Swapping side chains on a nanobody against a Haloferax DUSAM protein

The target was a DUSAM domain-containing protein from Haloferax.

Target sequence: MTDAVDLPVRVRDALTAAFGDAREAIRSGDTETARECTEKASRILQHKVPPSPLKEQLKHGLAAVERTVADEPLVASEYLRLMKQLLDE

Starting nanobody, numbered sequentially along the chain like the target: QVQLVESGGGLVQAGGSLRLSCAASRSDVSFNLMGWYRQAPGKQRELVADIFNNGNTNYADSVKGRFTIARDNAKNTAYLQMNSLKPEDTAVYYCNAASLGPGATALWGQGTQVTVSS

Predicted complex (target, then binder):
């Protein structure tokens, strides 16, 4: 079982997929798709993840992706990877 | 405010070694991620290696087995040991650090030149 927050497997998988899809879009140079993926992740986070330190970290990470995806896509991709890693804890 | 200070670049013959350091200017700021990117003339900036605060690492395929990244959380410093250097490793190396805490941020160092002569 996960330690910090009891996320249903479906929620963890959906967030992981959204972060992965965003990274793929960044790799393709498709900033608009990357933003759509992170907006989807934001909605999942808002509606499916209870108040927790993990939720706050992911909120900060998604804001960081939004600030960096256009001008520093490699940095945005690293924020997304960090967020995926947090979900695997 | 926090700055990243890089050191350790220079000129080296192929097969040689260099060790890059990247120190945050304040020890009371922690980062989830520290690492290096590099950019050769006419190329896009690419990830070389990074390390998370839990010790997990990632490496570009082109440097696996030759480069080792480490961090000292007490000194808020990351190190990149570069062995078996090749002319293809010639680039400006940029340190990066990122945090997911309140006011999430990403910082870049000024870049340090690494030149590997054949």
């Amino acid at each position: 079982m996960t330690d910090a927050v009891d996320l249903p497997v479906r929620v963890r998988d959906a967030l992981t997929a959204a972060f992965g899809d965003a990274r793929e879009a960044i790799r393709s140079g498709d900033t608009e798709t990357a933003r759509e993926c992170t907006e989807k992740a934001s909605r999942i986070l808002q509606h499916k993840v209870p108040p927790s330190p993990l939720k706050e970290q992911l909120k900060h990470g998604l804001a960081a992706v939004e600030r960096t995806v256009a001008d520093e896509p490699l940095v945005a991709s690293e924020y997304l990877r960090l967020m995926k890693q947090l979900l695997d804890e | 405010q926090v700055q990243l200070v890089e050191s350790g670049g220079g000129l080296v013959q192929a097969g040689g070694s260099l060790r890059l350091s990247c120190a945050a200017s304040r020890s009371d700021v922690s980062f989830n991620l520290m690492g290096w990117y590099r950019q050769a003339p006419g190329k896009q900036r690419e990830l070389v290696a990074d390390i998370f605060n839990n010790g997990n690492t990632n490496y570009a395929d082109s440097v696996k087995g030759r480069f080792t990244i480490a961090r000292d959380n007490a000194k808020n410093t990351a190190y990149l040991q570069m062995n078996s250097l090749k002319p293809e490793d010639t680039a400006v190396y940029y340190c990066n650090a990122a945090s997911l805490g309140p006011g999430a941020t990403a910082l870049w160092g000024q870049g340090t030149q690494v030149t590997v002569s054949s």

All structures and binding effects described here were inferred by computation rather than observed.

The first candidate put glycine in place of the nanobody's Asn32, in CDR1, and lysine in place of Thr105, in CDR3. The calculation disfavored it. Asn32 had rested against the target's Leu82, and Thr105 had made a backbone hydrogen bond to the target's Tyr79. Glycine left no side chain to cover the leucine, but without a reliable model of the complex, neither swap could be blamed.

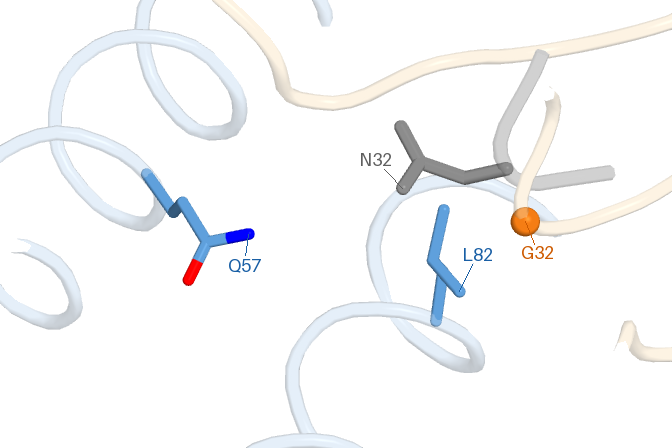
Glycine in place of Asn32 near the target's Gln57 and Leu82, with the old side chain gray, the new one orange and target residues blue. In every panel, a dashed line is a polar contact in that particular model; the description keeps to bonds found in a majority of the models.

Next came tryptophan in place of Asn32, tyrosine in place of Leu33, serine in place of Asn56 and lysine in place of Gly101. Computed binding went down, and the nanobody found no convincing position. The two rings may have crowded CDR1 near the target's Leu82, while lysine altered a residue whose backbone had bonded to the target's His60.

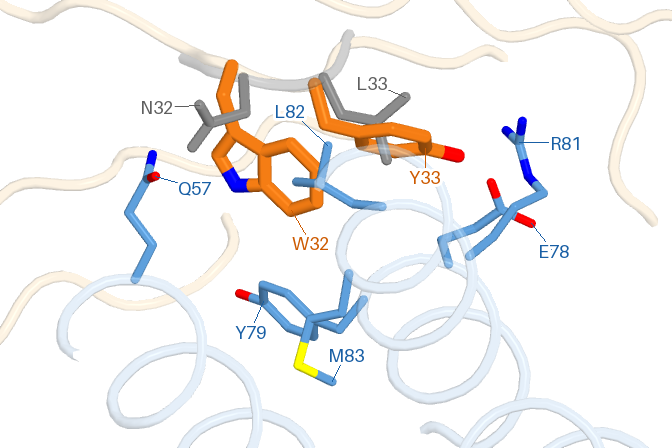
Tryptophan at 32 and tyrosine at 33, laid onto the earlier pose near the target's Glu78, Arg81 and Leu82.

Tryptophan in place of Phe52, aspartate in place of Asn58, and tyrosines in place of Gly101 and Pro102 were together predicted to weaken binding. In CDR2, Phe52 had lain against the target's Leu82 and Gln85, while both CDR3 residues had met its His60. So much added bulk may have been hard to fit, though the modelled complex was too uncertain to tell.

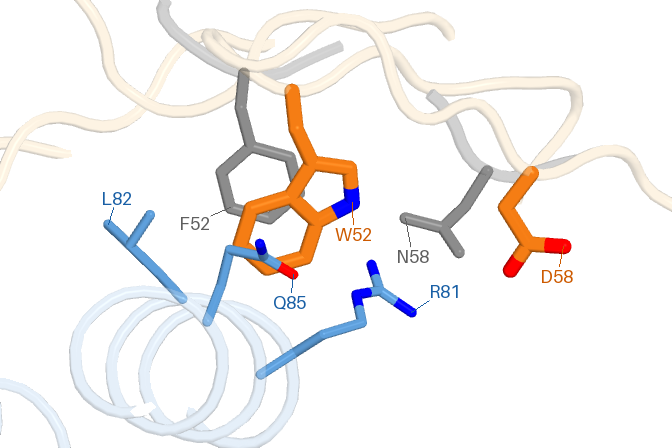
Tryptophan at 52 and aspartate at 58, with the target's Arg81, Leu82 and Gln85.

Another candidate carried glutamate in place of Asp50 and tryptophan in place of Ala104. It was predicted to be damaging and gave no dependable pose. Asp50 had formed a salt bridge with the target's Arg81 while sitting near its like-charged Glu78, a balance that a longer acid might upset. Tryptophan also needed far more room than alanine had taken against the target's His60.

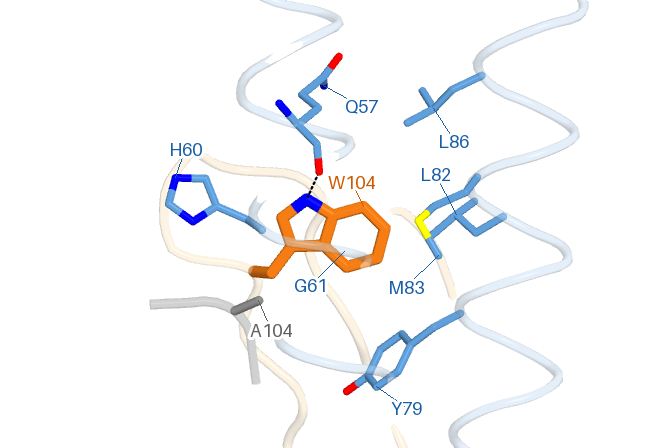
Tryptophan at 104, with target residues including His60, Tyr79 and Leu82.

With glutamine in place of Pro102 and aspartate in place of Ala104, computed binding fell. Both original residues had offered small nonpolar surfaces to the target's His60. Burying a charge there could be costly, but no clear bound arrangement emerged to support that idea.

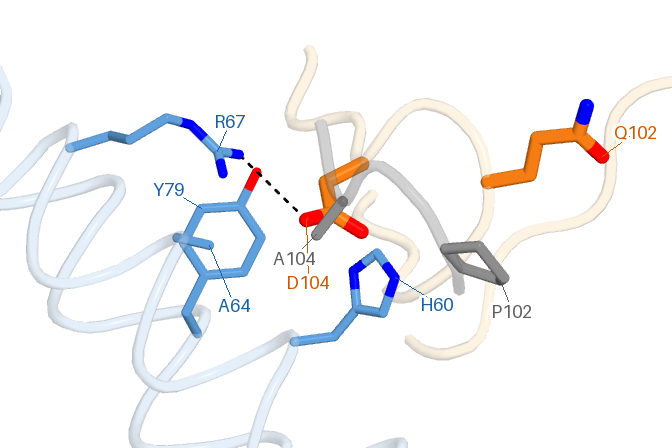
Glutamine at 102 and aspartate at 104, with the target's His60, Ala64, Arg67 and Tyr79.

Phenylalanines in place of Thr105 and Ala106 were predicted to boost binding greatly. Ala106 had reached only the target's Tyr79, whereas Phe106 kept the backbone hydrogen bond to it and spread across Val75, Glu78 and Tyr79 on the same helix. Phe105 merely grazed Tyr79, without threonine's backbone bond. The contacts suggested that the ring at 106 helped by covering more nonpolar surface, though the swaps were not tested apart. Both went into the working design.

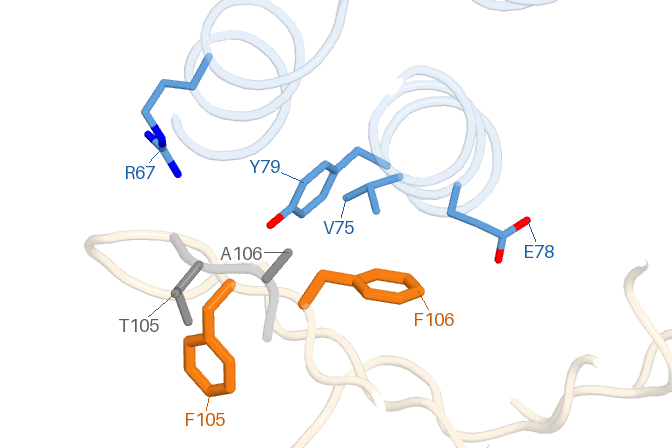
Phenylalanines at 105 and 106, with the target's Arg67, Val75, Glu78 and Tyr79.

On that background, lysine in place of Asn32 and asparagine in place of Ser99 were strongly disfavored by the calculation. Little changed locally, since Lys32 still met the target's Leu82 and Asn99 still skimmed its Tyr79. However, the nanobody's Leu100 and Gly101 lost their backbone bonds to His60 on the target, suggesting that CDR3 had shifted.

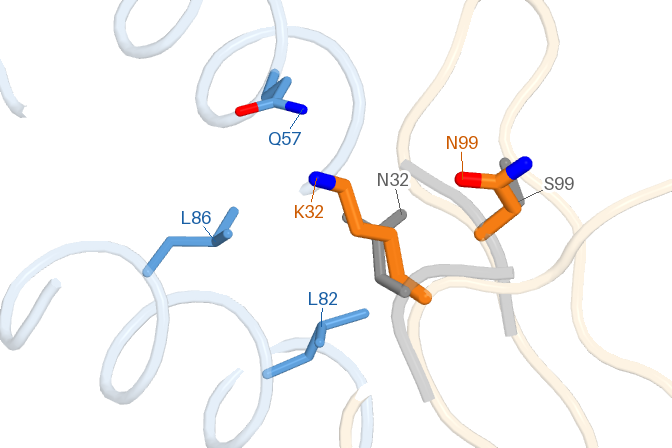
Lysine at 32 and asparagine at 99, with the target's Gln57, Leu82 and Leu86.

The following candidate had isoleucine in place of Phe52, arginine in place of Ser99, and aspartates in place of Leu100 and Gly103. It was predicted to diminish binding sharply, and no trustworthy complex formed. Leu100 had nestled among the target's Gln57, Tyr79, Leu82 and Leu86. A charge in that largely hydrophobic site was a plausible cause, although the other swaps may have contributed.

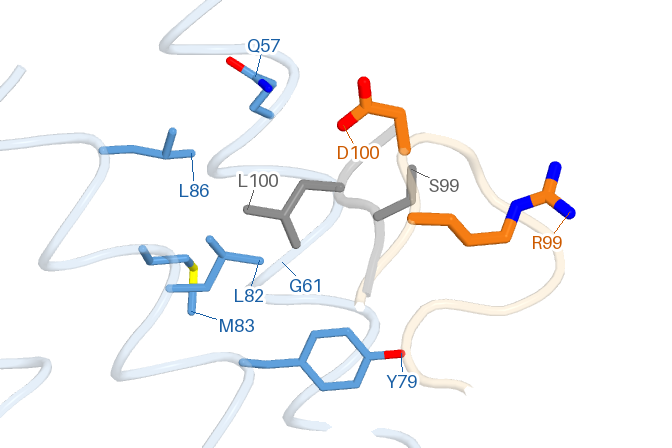
Arginine at 99 and aspartate at 100, laid onto the earlier pose near the target's Gln57, Tyr79, Leu82 and Leu86.

Isoleucine in place of Leu33, valine in place of Gly101, and glutamates in place of Asp50 and Phe106 sent computed binding far down. The pose was unresolved. In the earlier arrangement, Glu106 would have removed the ring covering the target's Val75 and Tyr79 and set a negative charge beside its Glu78.

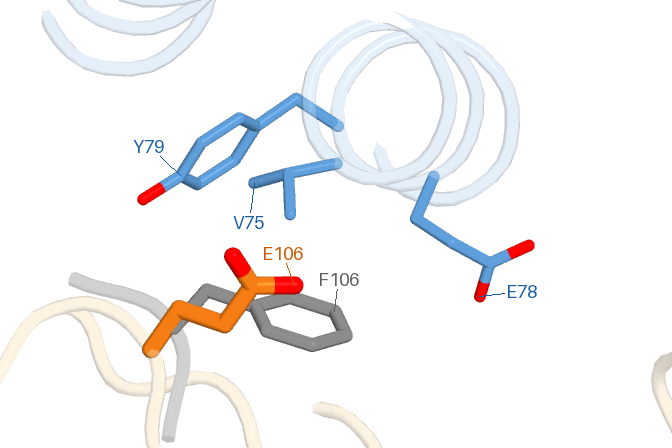
Glutamate at 106, laid onto the earlier pose beside the target's Val75, Glu78 and Tyr79.

Then came phenylalanine in place of Leu33, tyrosine in place of Phe52, arginine in place of Ser99 and glutamine in place of Gly103. The set was predicted to be very damaging. Tyr52 added a hydrogen bond to the target's Arg81, and Phe33 pressed on its Leu82, but Arg99 and Gln103 found no lasting partners. The nanobody's Leu100 and Ala104 also lost contacts with the target's His60, which may have outweighed the gains.

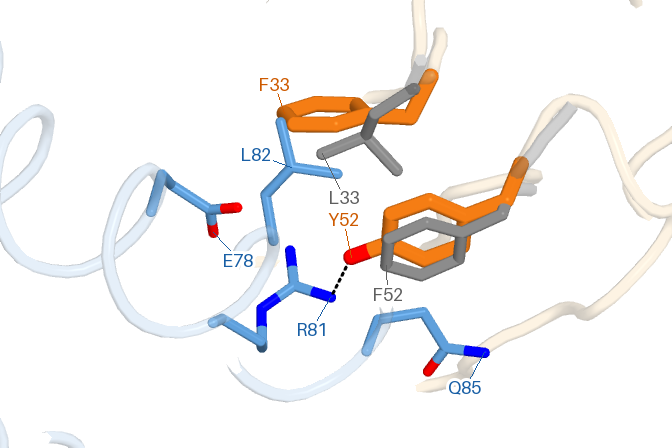
Phenylalanine at 33 and tyrosine at 52, with the target's Glu78, Arg81, Leu82 and Gln85.

Glutamine in place of Asn56, paired with isoleucine in place of Ala104, was predicted to weaken binding substantially. Gln56 reached far enough to hydrogen-bond with the target's Gln85, and Ile104 touched both its His60 and Tyr79. Yet the backbone bond from 104 to the target's Arg67 disappeared, as did those from 100 and 101 to His60. The branched side chain may have pushed the loop out of position.

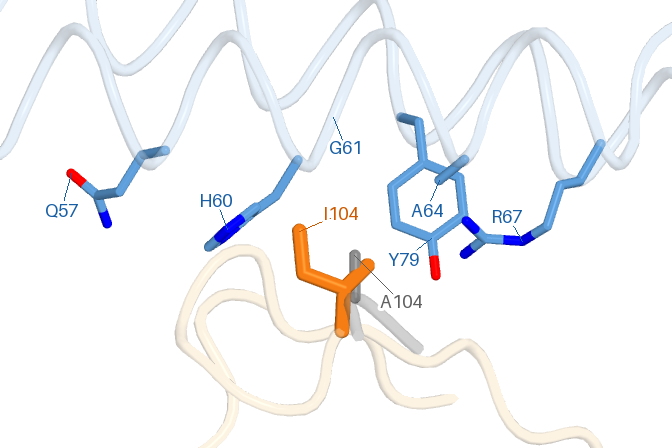
Isoleucine at 104, with target residues including His60, Arg67 and Tyr79.

A further candidate combined aspartate in place of Asn32, threonine in place of Asn54, isoleucine in place of Phe105 and glutamine in place of Phe106. Computed binding dropped steeply. Thr54 gave up asparagine's hydrogen bond to the target's Glu89, and Asp32 drew back from its Leu82. Gln106 gained a bond to the target's Glu72 but lost the backbone bond to Tyr79, and both it and the nanobody's Tyr37 left Glu78. The new polar contact apparently could not compensate.

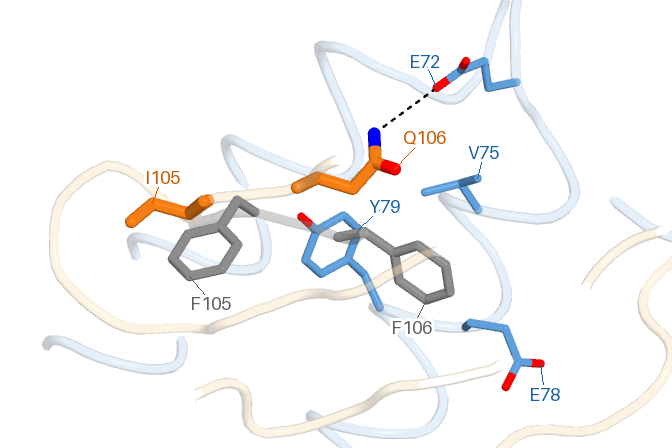
Isoleucine at 105 and glutamine at 106, with the target's Glu72, Val75, Glu78 and Tyr79.

The calculation disfavored glycine in place of Asn32 together with tyrosine in place of Asn56. Gly32 scarcely reached the target's Leu82, and Tyr56 made no consistent contact. The nanobody's Leu33 moved onto Leu82, and its Leu100 traded the target's Gln57 and Leu86 for Met83. Glycine had now appeared in two losing candidates, hinting that position 32 benefited from a side chain.

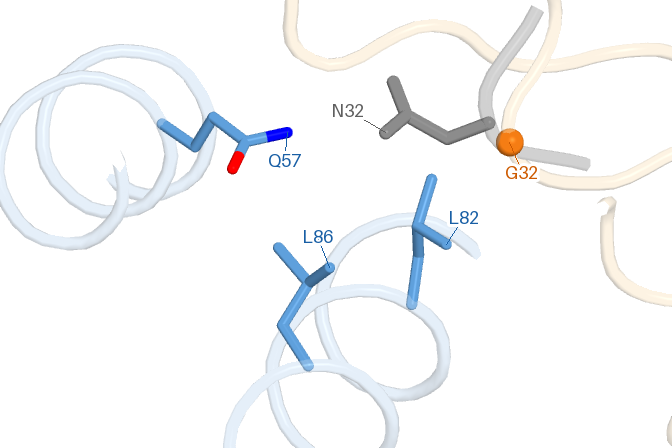
Glycine at 32, with the target's Gln57, Leu82 and Leu86.

Histidine in place of Asn32, phenylalanine in place of Leu33, serine in place of Asn54 and leucine in place of Asn58 were predicted to diminish binding severely. No credible pose remained to explain why. The swaps had put rings near the target's Leu82, shortened the residue bonded to its Glu89 and placed a hydrophobic group near its charged Arg81.

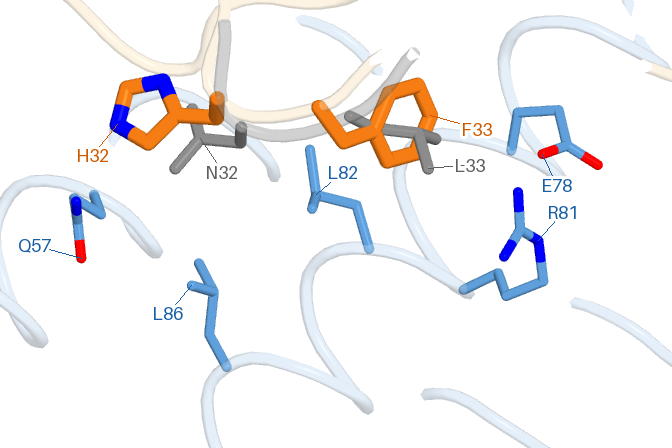
Histidine at 32 and phenylalanine at 33, with target residues including Glu78, Arg81 and Leu82.

Aspartate in place of Asn58 and valine in place of Ala98 were predicted to strengthen binding. Asn58 had only brushed the target's Arg81, but Asp58 formed a salt bridge with it. Val98 settled against the target's Tyr79 and Leu82, apparently filling space alanine had left, although the nanobody's Leu100 lost touch with Leu86. Both swaps joined the working design. Asp58 had earlier lost alongside several bulky rings, a reminder that a group's outcome need not reflect each member.

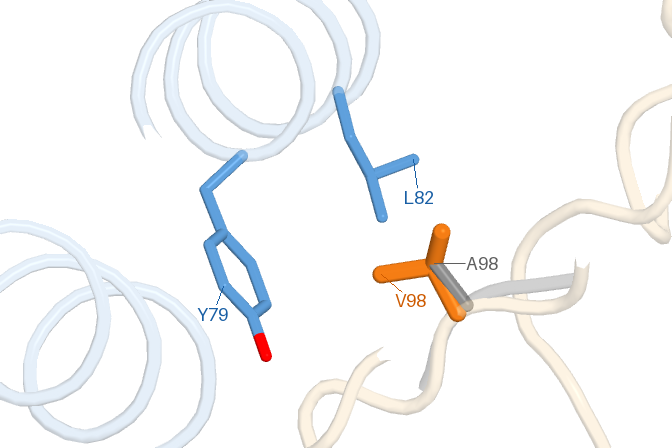
Valine at 98, with the target's Tyr79 and Leu82.

With phenylalanine in place of Leu33 and aspartate in place of Gly103, computed binding went down markedly. Phe33 added the target's Glu78 to leucine's contact with Leu82, while Asp103 formed no salt bridge with the target's nearby Arg67. The nanobody's Pro102 and Ala104 came away from the target's His60, so either swap may have disturbed the seating of CDR3.

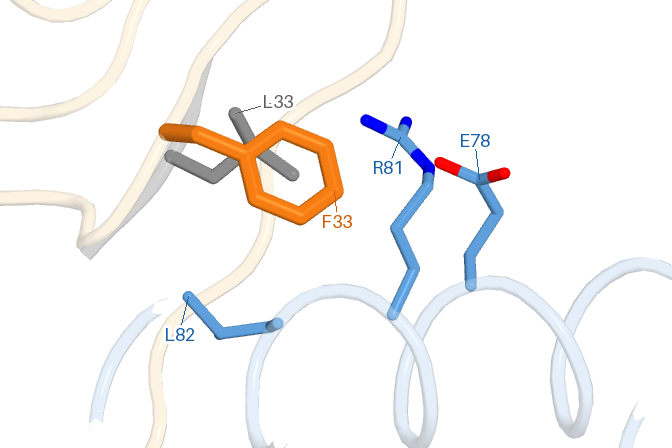
Phenylalanine at 33, with the target's Glu78, Arg81 and Leu82.

Glutamine in place of Asn32, arginine in place of Gly101, glycine in place of Pro102 and threonine in place of Phe105 were predicted to be advantageous. The longer Gln32 kept the contact with the target's Leu82 and added a hydrogen bond to its Gln57. The other new residues touched the target only lightly, and backbone bonds at 101, 104 and 105 were lost. Meanwhile, Leu100 gained packing against the target's His60, and Asp50 and Phe52 against its Arg81. Glycine's flexibility may have let the loop resettle, but no swap could be credited alone. All were kept.

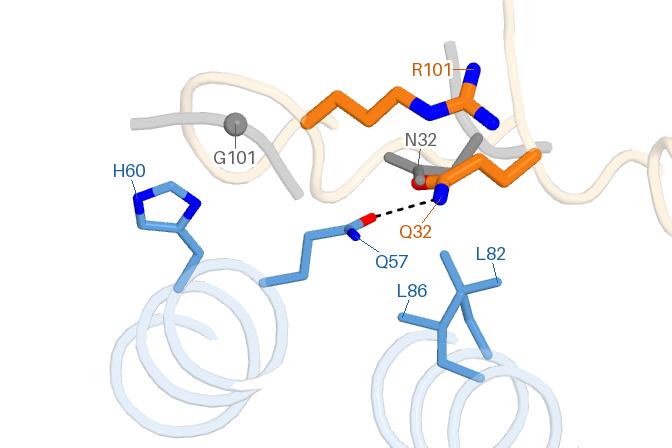
Glutamine at 32 and arginine at 101, with the target's Gln57, His60, Leu82 and Leu86.

That working design was the best overall, with a confidently modelled interface and predicted binding far above the start. It carried Gln32, Asp58, Val98, Arg101, Gly102 and Phe106, with position 105 back to threonine.

Final nanobody: QVQLVESGGGLVQAGGSLRLSCAASRSDVSFQLMGWYRQAPGKQRELVADIFNNGNTDYADSVKGRFTIARDNAKNTAYLQMNSLKPEDTAVYYCNAVSLRGGATFLWGQGTQVTVSS

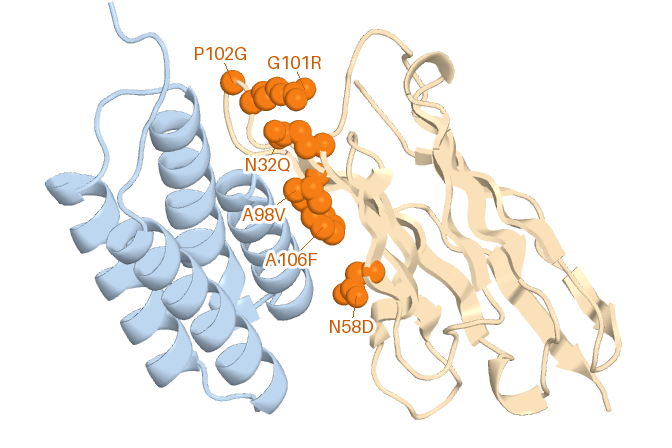
The whole final complex, with the target pale blue, the nanobody pale orange and side chains that differ from the start as orange spheres.

The predictions favored hydrophobic cover for the target's Val75, Tyr79 and Leu82: valine at nanobody position 98, leucine at 100 and phenylalanine at 106, supported by Leu33, Phe52 and the framework's Tyr37 and Trp108. Around that core, they favored aspartates at 50 and 58 for the target's Arg81, glutamine at 32 for its Gln57, and small residues at 103 and 104 that kept CDR3 close to its His60.

They disfavored candidates with acids at 100 or 106, glutamate at 50, rings at 32 or 33, or larger residues at 99, 103 or 104, although every such swap came with others. Above all, a new hydrogen bond was not predicted to pay off when it came at the cost of the loop's hold on the target's His60 and Tyr79.